# Editing a nanobody against the potassium transporter TrkA

The target was the potassium transporter TrkA from Halobacteria.

Target sequence: MSLSRPTGTDRAEEEPADYCVLSGDSVGSEIADRLHADGHDVQLLDVGPPVDDSREPQSPVVAELDGVPTVVVATRSDGRNLLLAQQAETRFDVDRVLVLVHDPPRLESFEAAGHEPVCATTALSDAVIDEL

Starting nanobody, numbered sequentially along the chain: QVQLVETGGGLVQPGGSLRLSCAASGFILDILYSGWARQVPGKGLEWVSYIFDDDSTYYQDSVKGRFTISRDNAKSTVYLQMNSLKPEDTAVYYCATLGLVRSIGGFEDSWGQGTQVTVSS

In silico complex, binder last:
């Protein structure tokens, strides 16, 4: 049985974060920092590769995604990002999932599969070109 | 498409080791992840391990520390090294890939035929 969605069984439901960022690198940390600086309540979850401590699970904290309006999936792997986006969209009650894509030719396929991608490589390259 | 062939299953005693191989052939445009799933008798299909396009990995808790997924891109092959095998690891193991389908957009799953692993005294 997959994790069940909490449904107000306690006196006070915990207020979900405005955003949850699924990441394991500095891009995700920076996204979370900027959202926080803009006044949002943000949770950052580390879903990147395991550290040298094999005791640490890599799974997102499932109960913390329910009721989150927006989830941002921002790992270094387009494949991991696809898997995480699918999990967020199918296992939880979230309004919107943005998913980072690093390889520009993959964008059309993410869109065709119904995901909402943001291309990291295009954004970075545009920023560099703007400085030249 | 992609054709996947698993090898390396068999009968092994508890505590033993097996190495599963998954050789891919055919036209492969862009693989986002590969992995191993298993069908344990009396249970549904469950994911065991993934290897992603950046070479990072994931393992389900029950196999972490005992199983290792790896990839040899020159051979188009994904491996699952299974150590310290337990009777509860008995299952049919399937290799799978998820790849890009540019001609129609979206993604396509490819699955092997499965290889039996039996861990028994």
């Amino acid at each position: 049985m997959s994790l069940s969605r909490p449904t107000g069984t306690d006196r006070a439901e915990e207020e979900p974060a405005d955003y949850c960022v699924l990441s394991g690198d500095s891009v995700g940390s920076e996204i979370a920092d900027r959202l926080h600086a803009d006044g949002h309540d943000v949770q950052l979850l580390d879903v990147g590769p395991p550290v040298d401590d094999s005791r640490e699970p890599q799974s997102p904290v499932v109960a913390e995604l329910d009721g989150v309006p927006t989830v941002v999936v921002a790992t270094r792997s387009d494949g991991r990002n696809l898997l995480l986006a699918q999990q967020a969209e199918t296992r939880f009650d979230v309004d919107r999932v943005l998913v980072l894509v690093h390889d520009p030719p993959r964008l059309e396929s993410f869109e065709a599969a119904g995901h909402e991608p943001v291309c990291a490589t295009t954004a970075l390259s545009d920023a560099v070109i703007d400085e030249l | 498409q992609v054709q996947l062939v698993e090898t390396g299953g068999g009968l092994v005693q508890p505590g033993g080791s097996l190495r599963l191989s998954c050789a891919a052939s055919g036209f492969i445009l862009d693989i986002l992840y590969s992995g191993w799933a298993r069908q344990v008798p009396g249970k549904g299909l469950e994911w065991v391990s993934y290897i992603f396009d950046d070479d990072s990995t994931y393992y389900q808790d029950s196999v972490k520390g005992r199983f290792t997924i790896s990839r040899d891109n020159a051979k188009s092959t994904v491996y699952l090294q299974m150590n310290s095998l337990k009777p509860e690891d008995t299952a049919v193991y399937y290799c799978a890939t998820l790849g890009l389908v540019r001609s129609i957009g979206g993604f396509e799953d490819s699955w092997g035929q499965g290889t039996q692993v039996t861990v028994s005294s």

Every structure and change in binding described here was predicted by computation, and none was measured.

## p.Gly106Arg

We begin in the binder's CDR3, where Gly106 grazed the target's Ser109 and Ala112. With arginine in its place, predicted binding was weaker than for the starting design, our first reference. The arginine only brushed Ala112, while binder Phe107 gained a contact with the target's own Arg106. These contacts do not explain the loss.

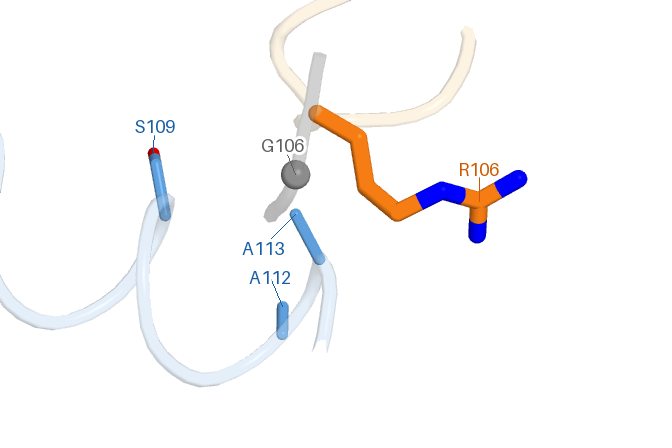
The p.Gly106Arg edit beside target Ser109, Ala112 and Ala113, with the old side chain gray, the new one orange and target residues blue. These views use one predicted model apiece and draw its polar contacts as dashes; the text follows the consensus of the predictions, so the two can differ.

## p.Asp53Tyr

In CDR2, binder Asp53 hydrogen-bonded to target Ser77 and the backbone of Asp78 and Gly79. It also formed a salt bridge with target Arg106, despite lying near the like charge of Asp78. Tyrosine here made predicted affinity decrease sharply. The nanobody took a different pose, with the ring against target Pro57. A bulky, neutral side chain probably could not sustain that polar network.

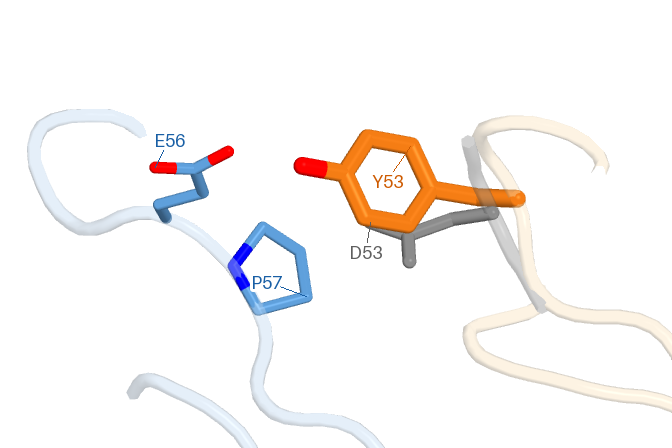
An overlay of p.Asp53Tyr with target Glu56 and Pro57.

## p.Ser34Ala, p.Ser56Asp and p.Tyr58Asp

Binder Ser34, in CDR1, had no steady contact. In CDR2, Ser56 rested on target Pro49 and hydrogen-bonded to Arg80, and Tyr58 skimmed target Gln58 and Ser59. This candidate was expected to be a much weaker binder. No reliable pose emerged, and we cannot tell which edit was responsible.

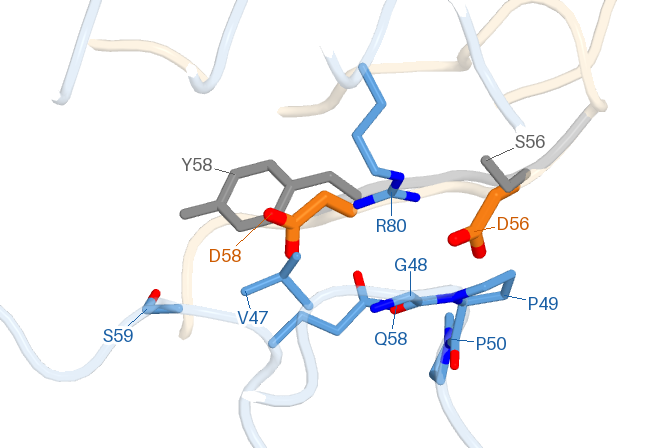
An overlay of p.Tyr58Asp and p.Ser56Asp near target Pro49, Gln58, Ser59 and Arg80.

## p.Leu98Val, p.Ile104Thr and p.Gly106Arg

Back in CDR3, binder Leu98 lay against target Leu82, Ile104 had no lasting partner, and Gly106 grazed target Ser109 and Ala112. With all three changed, predicted binding was stronger, and this candidate became the reference.

Yet Val98 only brushed Leu82, and neither Thr104 nor the new arginine held a contact. Binder Leu32 lost its packing on target Gly79, as did binder Asp53 on Ser77. The contacts leave the gain unexplained. Since the arginine had been unfavorable alone, the benefit presumably came from the other edits or from the combination.

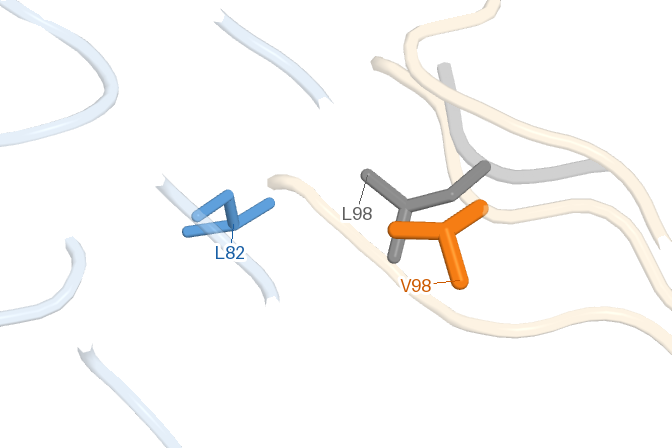
The p.Leu98Val edit beside target Leu82.

## p.Asp53Ser

In the new reference, binder Asp53 still bonded to target Ser77, the Gly79 backbone and Arg106, and it leaned on Asp78. With serine, the modelled interface deteriorated severely, and no dependable pose was found. Both a large and a small neutral replacement had now fared poorly, suggesting that the carboxylate itself mattered.

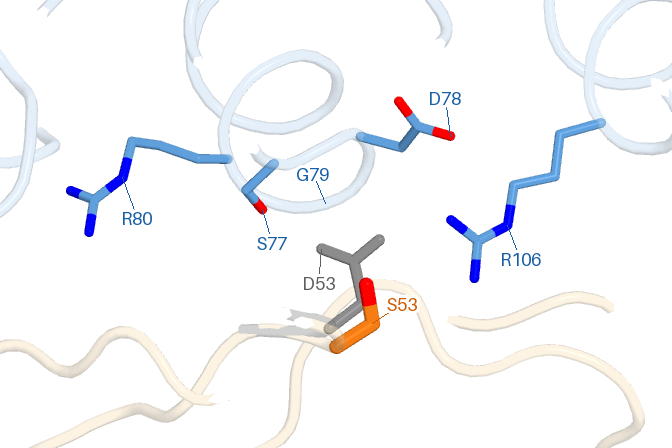
An overlay of p.Asp53Ser near target Ser77, Asp78, Gly79 and Arg106.

## p.Ser56Asp

Binder Ser56 touched target Pro49 and hydrogen-bonded to Arg80. What would aspartate do on its own? Predicted affinity decreased.

Asp56 did form a salt bridge with Arg80, but the pose shifted. Binder Leu32 regained target Gly79, while binder Tyr50 lost Pro60 and Leu83, and binder Tyr58 lost Ser59. The new charge pair apparently did not repay the lost aromatic packing.

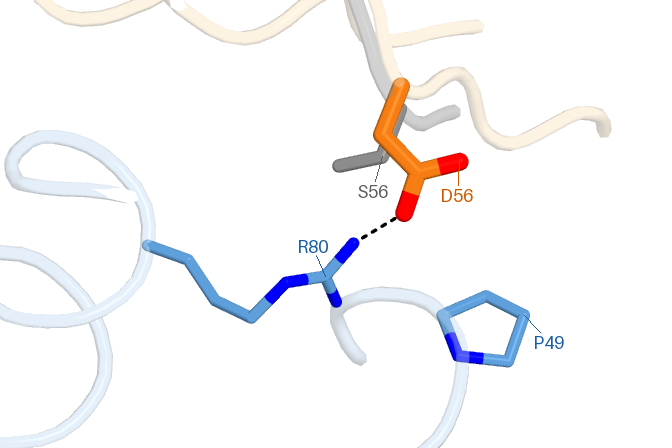
The p.Ser56Asp edit beside target Pro49 and Arg80.

## p.Tyr33Arg, p.Phe52Trp and p.Asp54Leu

Binder Tyr33, in CDR1, and Phe52, in CDR2, both covered target Gly79 and Leu83, with Phe52 also reaching Arg80. Binder Asp54 sat against target Ser77. The candidate was far inferior by the score and had no trustworthy pose. Added charge and bulk may have disrupted the packing around Leu83, though the loss of Asp54 could also account for it.

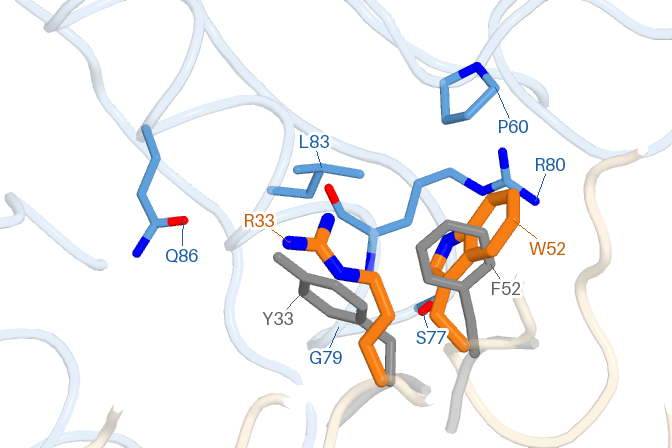
An overlay of p.Phe52Trp and p.Tyr33Arg near target Gly79, Arg80 and Leu83.

## p.Leu32Glu

Binder Leu32, in CDR1, nestled against target Leu82, Arg106 and Phe110, all on helices. Glutamate made predicted binding much weaker, and the model could not place the nanobody with confidence. Even with an arginine nearby, burying a charge against leucine and phenylalanine was probably too costly.

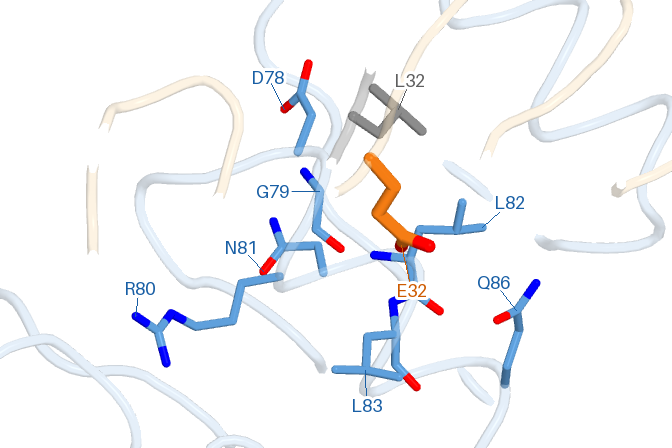
An overlay of p.Leu32Glu near target Asp78, Gly79, Leu82 and Leu83.

## p.Tyr33Gln, p.Ser56Trp and p.Tyr58Val

Binder Tyr33 covered target Gly79 and Leu83, Ser56 met Pro49 and Arg80, and Tyr58 now lay on the target's loop at Ser59 and Pro60. Predicted affinity decreased steeply, with no convincing pose. Removing both tyrosine rings and enlarging the serine could each have contributed.

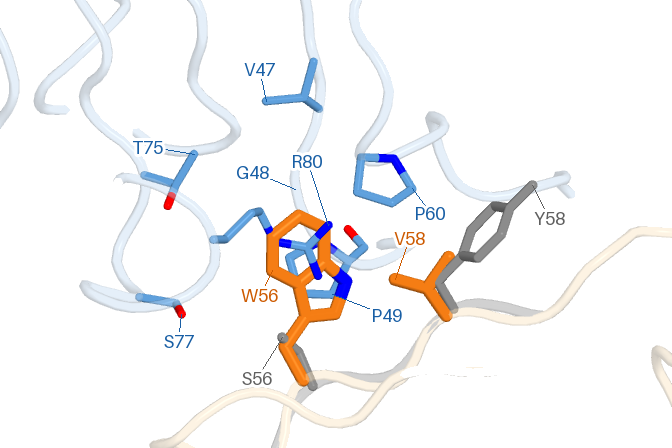
An overlay of p.Ser56Trp and p.Tyr58Val near target Pro49, Pro60 and Arg80.

## p.Phe52Met, p.Asp53Tyr and p.Phe107Trp

Binder Phe52 contacted target Gly79, Arg80 and Leu83, next to Asp53 and its polar network. In CDR3, Phe107 packed against target Leu82, Ser109 and Phe110. The result was expected to be a far weaker binder.

In a different pose, Met52 had no steady partner, Tyr53 grazed target Pro57, and Trp107 lay on target Pro49 and Pro50. The tyrosine edit had displaced the starting design by itself, so we learn little about the other two.

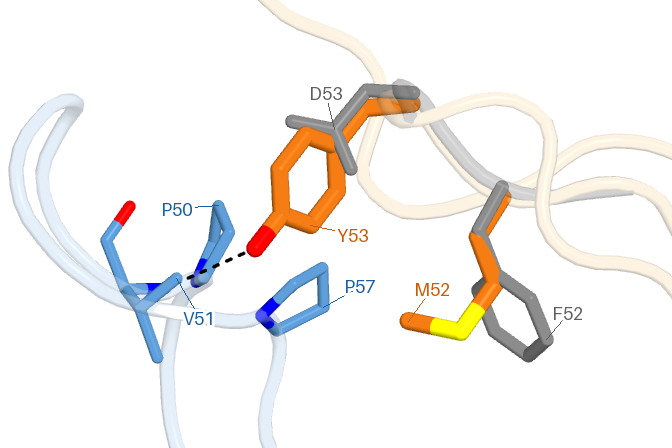
An overlay of p.Asp53Tyr and p.Phe52Met with target Pro50, Val51 and Pro57.

## p.Tyr33Met, p.Phe52Leu and p.Asp53Asn

These edits replaced the binder's rings over target Gly79 and Leu83, along with the aspartate paired with target Arg106. The modelled interface deteriorated greatly, leaving no reliable pose. Asparagine keeps aspartate's shape without its charge, so the result fits a need for that salt bridge, although the missing rings may have mattered too.

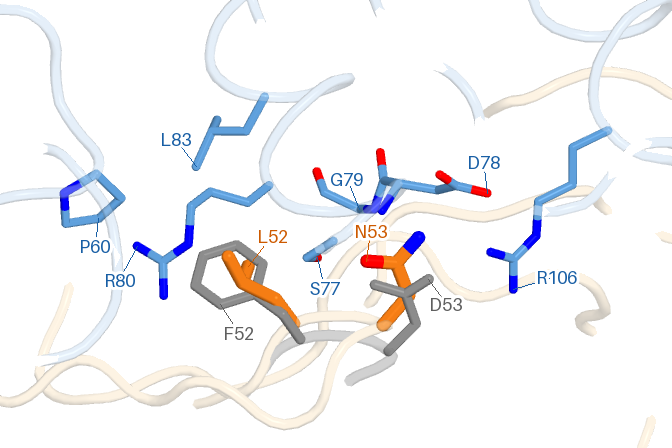
An overlay of p.Asp53Asn and p.Phe52Leu near target Ser77, Gly79, Leu83 and Arg106.

## p.Leu100Ile

Binder Leu100, in CDR3, made only glancing contact with target Ser109. With isoleucine, predicted affinity increased, and the candidate became the reference.

Ile100 packed against both Arg106 and Ser109 of the target. The backbone of binder Gly105 gained a hydrogen bond to Ser109, binder Phe107 reached Ala113, and binder Leu32 recovered Gly79. Branching closer to the backbone may have seated the loop more snugly on this helix.

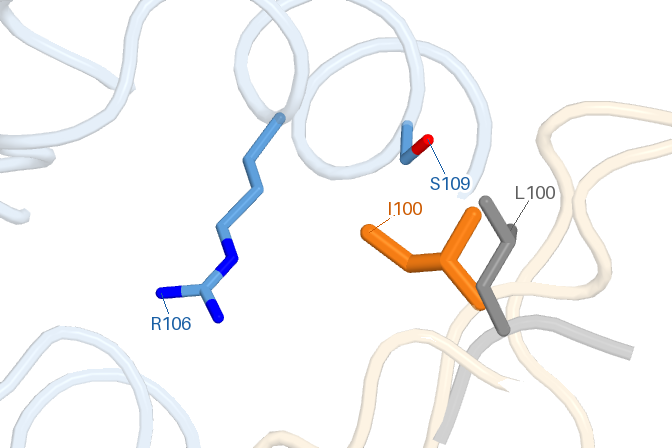
The p.Leu100Ile edit beside target Arg106 and Ser109.

## p.Asp54Asn, p.Ser56Tyr and p.Val98Tyr

Binder Asp54 rested on target Ser77, Ser56 hydrogen-bonded to Arg80, and Val98 brushed Leu82. After these edits, predicted binding was much weaker.

The pose was different: Asn54 skimmed target Arg55 and Pro57, Tyr56 skimmed Arg91, and Tyr98 lay against Ser77 and Arg80. The larger side chains may not have fitted the earlier arrangement, but no edit was tested in isolation here.

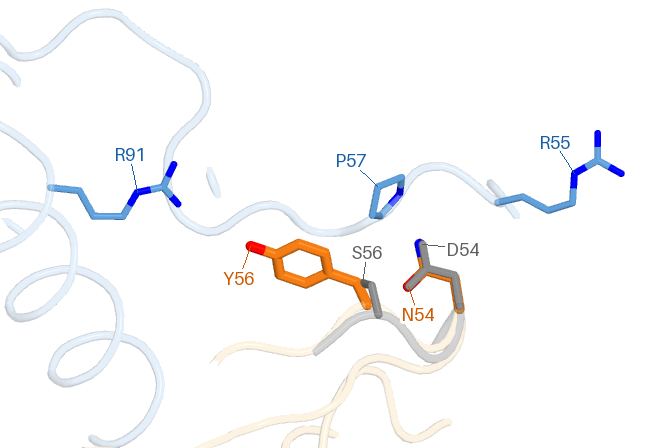
An overlay of p.Ser56Tyr and p.Asp54Asn with target Arg55, Pro57 and Arg91.

## p.Asp54Asn

Now take the asparagine alone, replacing the binder aspartate that leaned on target Ser77. The candidate was far inferior by the score, and its pose was uncertain. Simple packing does not explain such sensitivity. The negative charge may have mattered to the loop's shape or to longer-range attraction.

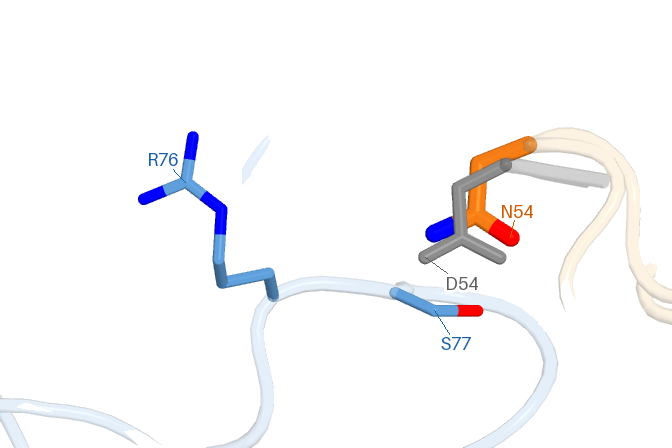
An overlay of p.Asp54Asn near target Arg76 and Ser77.

## p.Tyr50Ser, p.Asp54Ser and p.Ser56Asp

In the binder's CDR2, Tyr50 touched target Leu83, Asp54 touched Ser77, and Ser56 bonded to Arg80. Predicted affinity decreased greatly.

The pose shifted, leaving Ser50 grazing target Gln86, Ser54 grazing Arg91, and Asp56 without a steady partner. Binder Leu32 lost Leu82, and binder Tyr33 lost Gly79. Single edits at positions 54 and 56 had already been unfavorable, so the loss cannot be pinned on Tyr50.

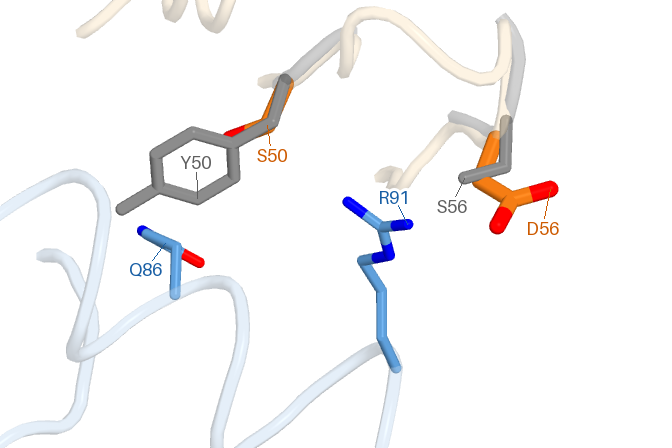
An overlay of p.Tyr50Ser and p.Ser56Asp with target Gln86 and Arg91.

## What this target wants from a binder

The best design carried p.Leu98Val, p.Leu100Ile, p.Ile104Thr and p.Gly106Arg. It had a confidently modelled interface and was expected to be a much stronger binder than the starting nanobody.

Final sequence: QVQLVETGGGLVQPGGSLRLSCAASGFILDILYSGWARQVPGKGLEWVSYIFDDDSTYYQDSVKGRFTISRDNAKSTVYLQMNSLKPEDTAVYYCATVGIVRSTGRFEDSWGQGTQVTVSS

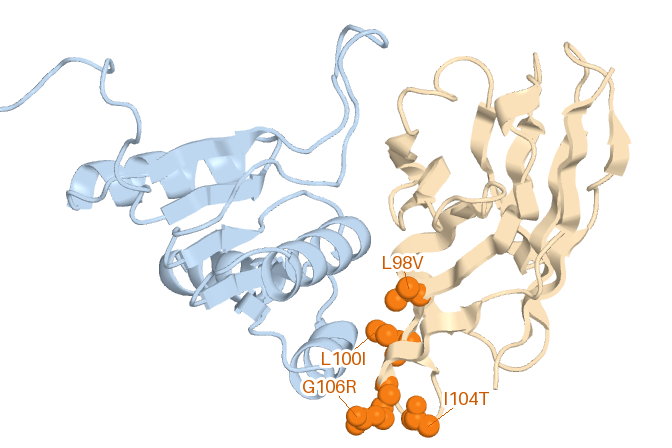
The final complex, with the target pale blue, the binder pale orange and side chains that differ from the start as orange spheres.

The predictions favored hydrophobic cover for the target's helices. Binder Leu32 and Phe107 lay on Leu82, while Tyr33, Tyr50 and Phe52 gathered on Leu83, and Tyr58 covered the loop at Ser59 and Pro60. These rings were only ever changed alongside other residues, so their individual importance remained uncertain. The one isolated gain came from isoleucine at binder position 100, against target Arg106 and Ser109.

They also favored particular polar side chains: aspartate at binder position 53 for target Ser77, Gly79 and Arg106, aspartate at 54 beside Ser77, and a small serine at 56 for Arg80. Binder Asp30 paired with target Arg106 too, but was never varied.

What the predictions disfavored was a negative charge at binder position 32, neutral replacements at 53 or 54, and aspartate at 56, where a new salt bridge came with the loss of neighboring packing.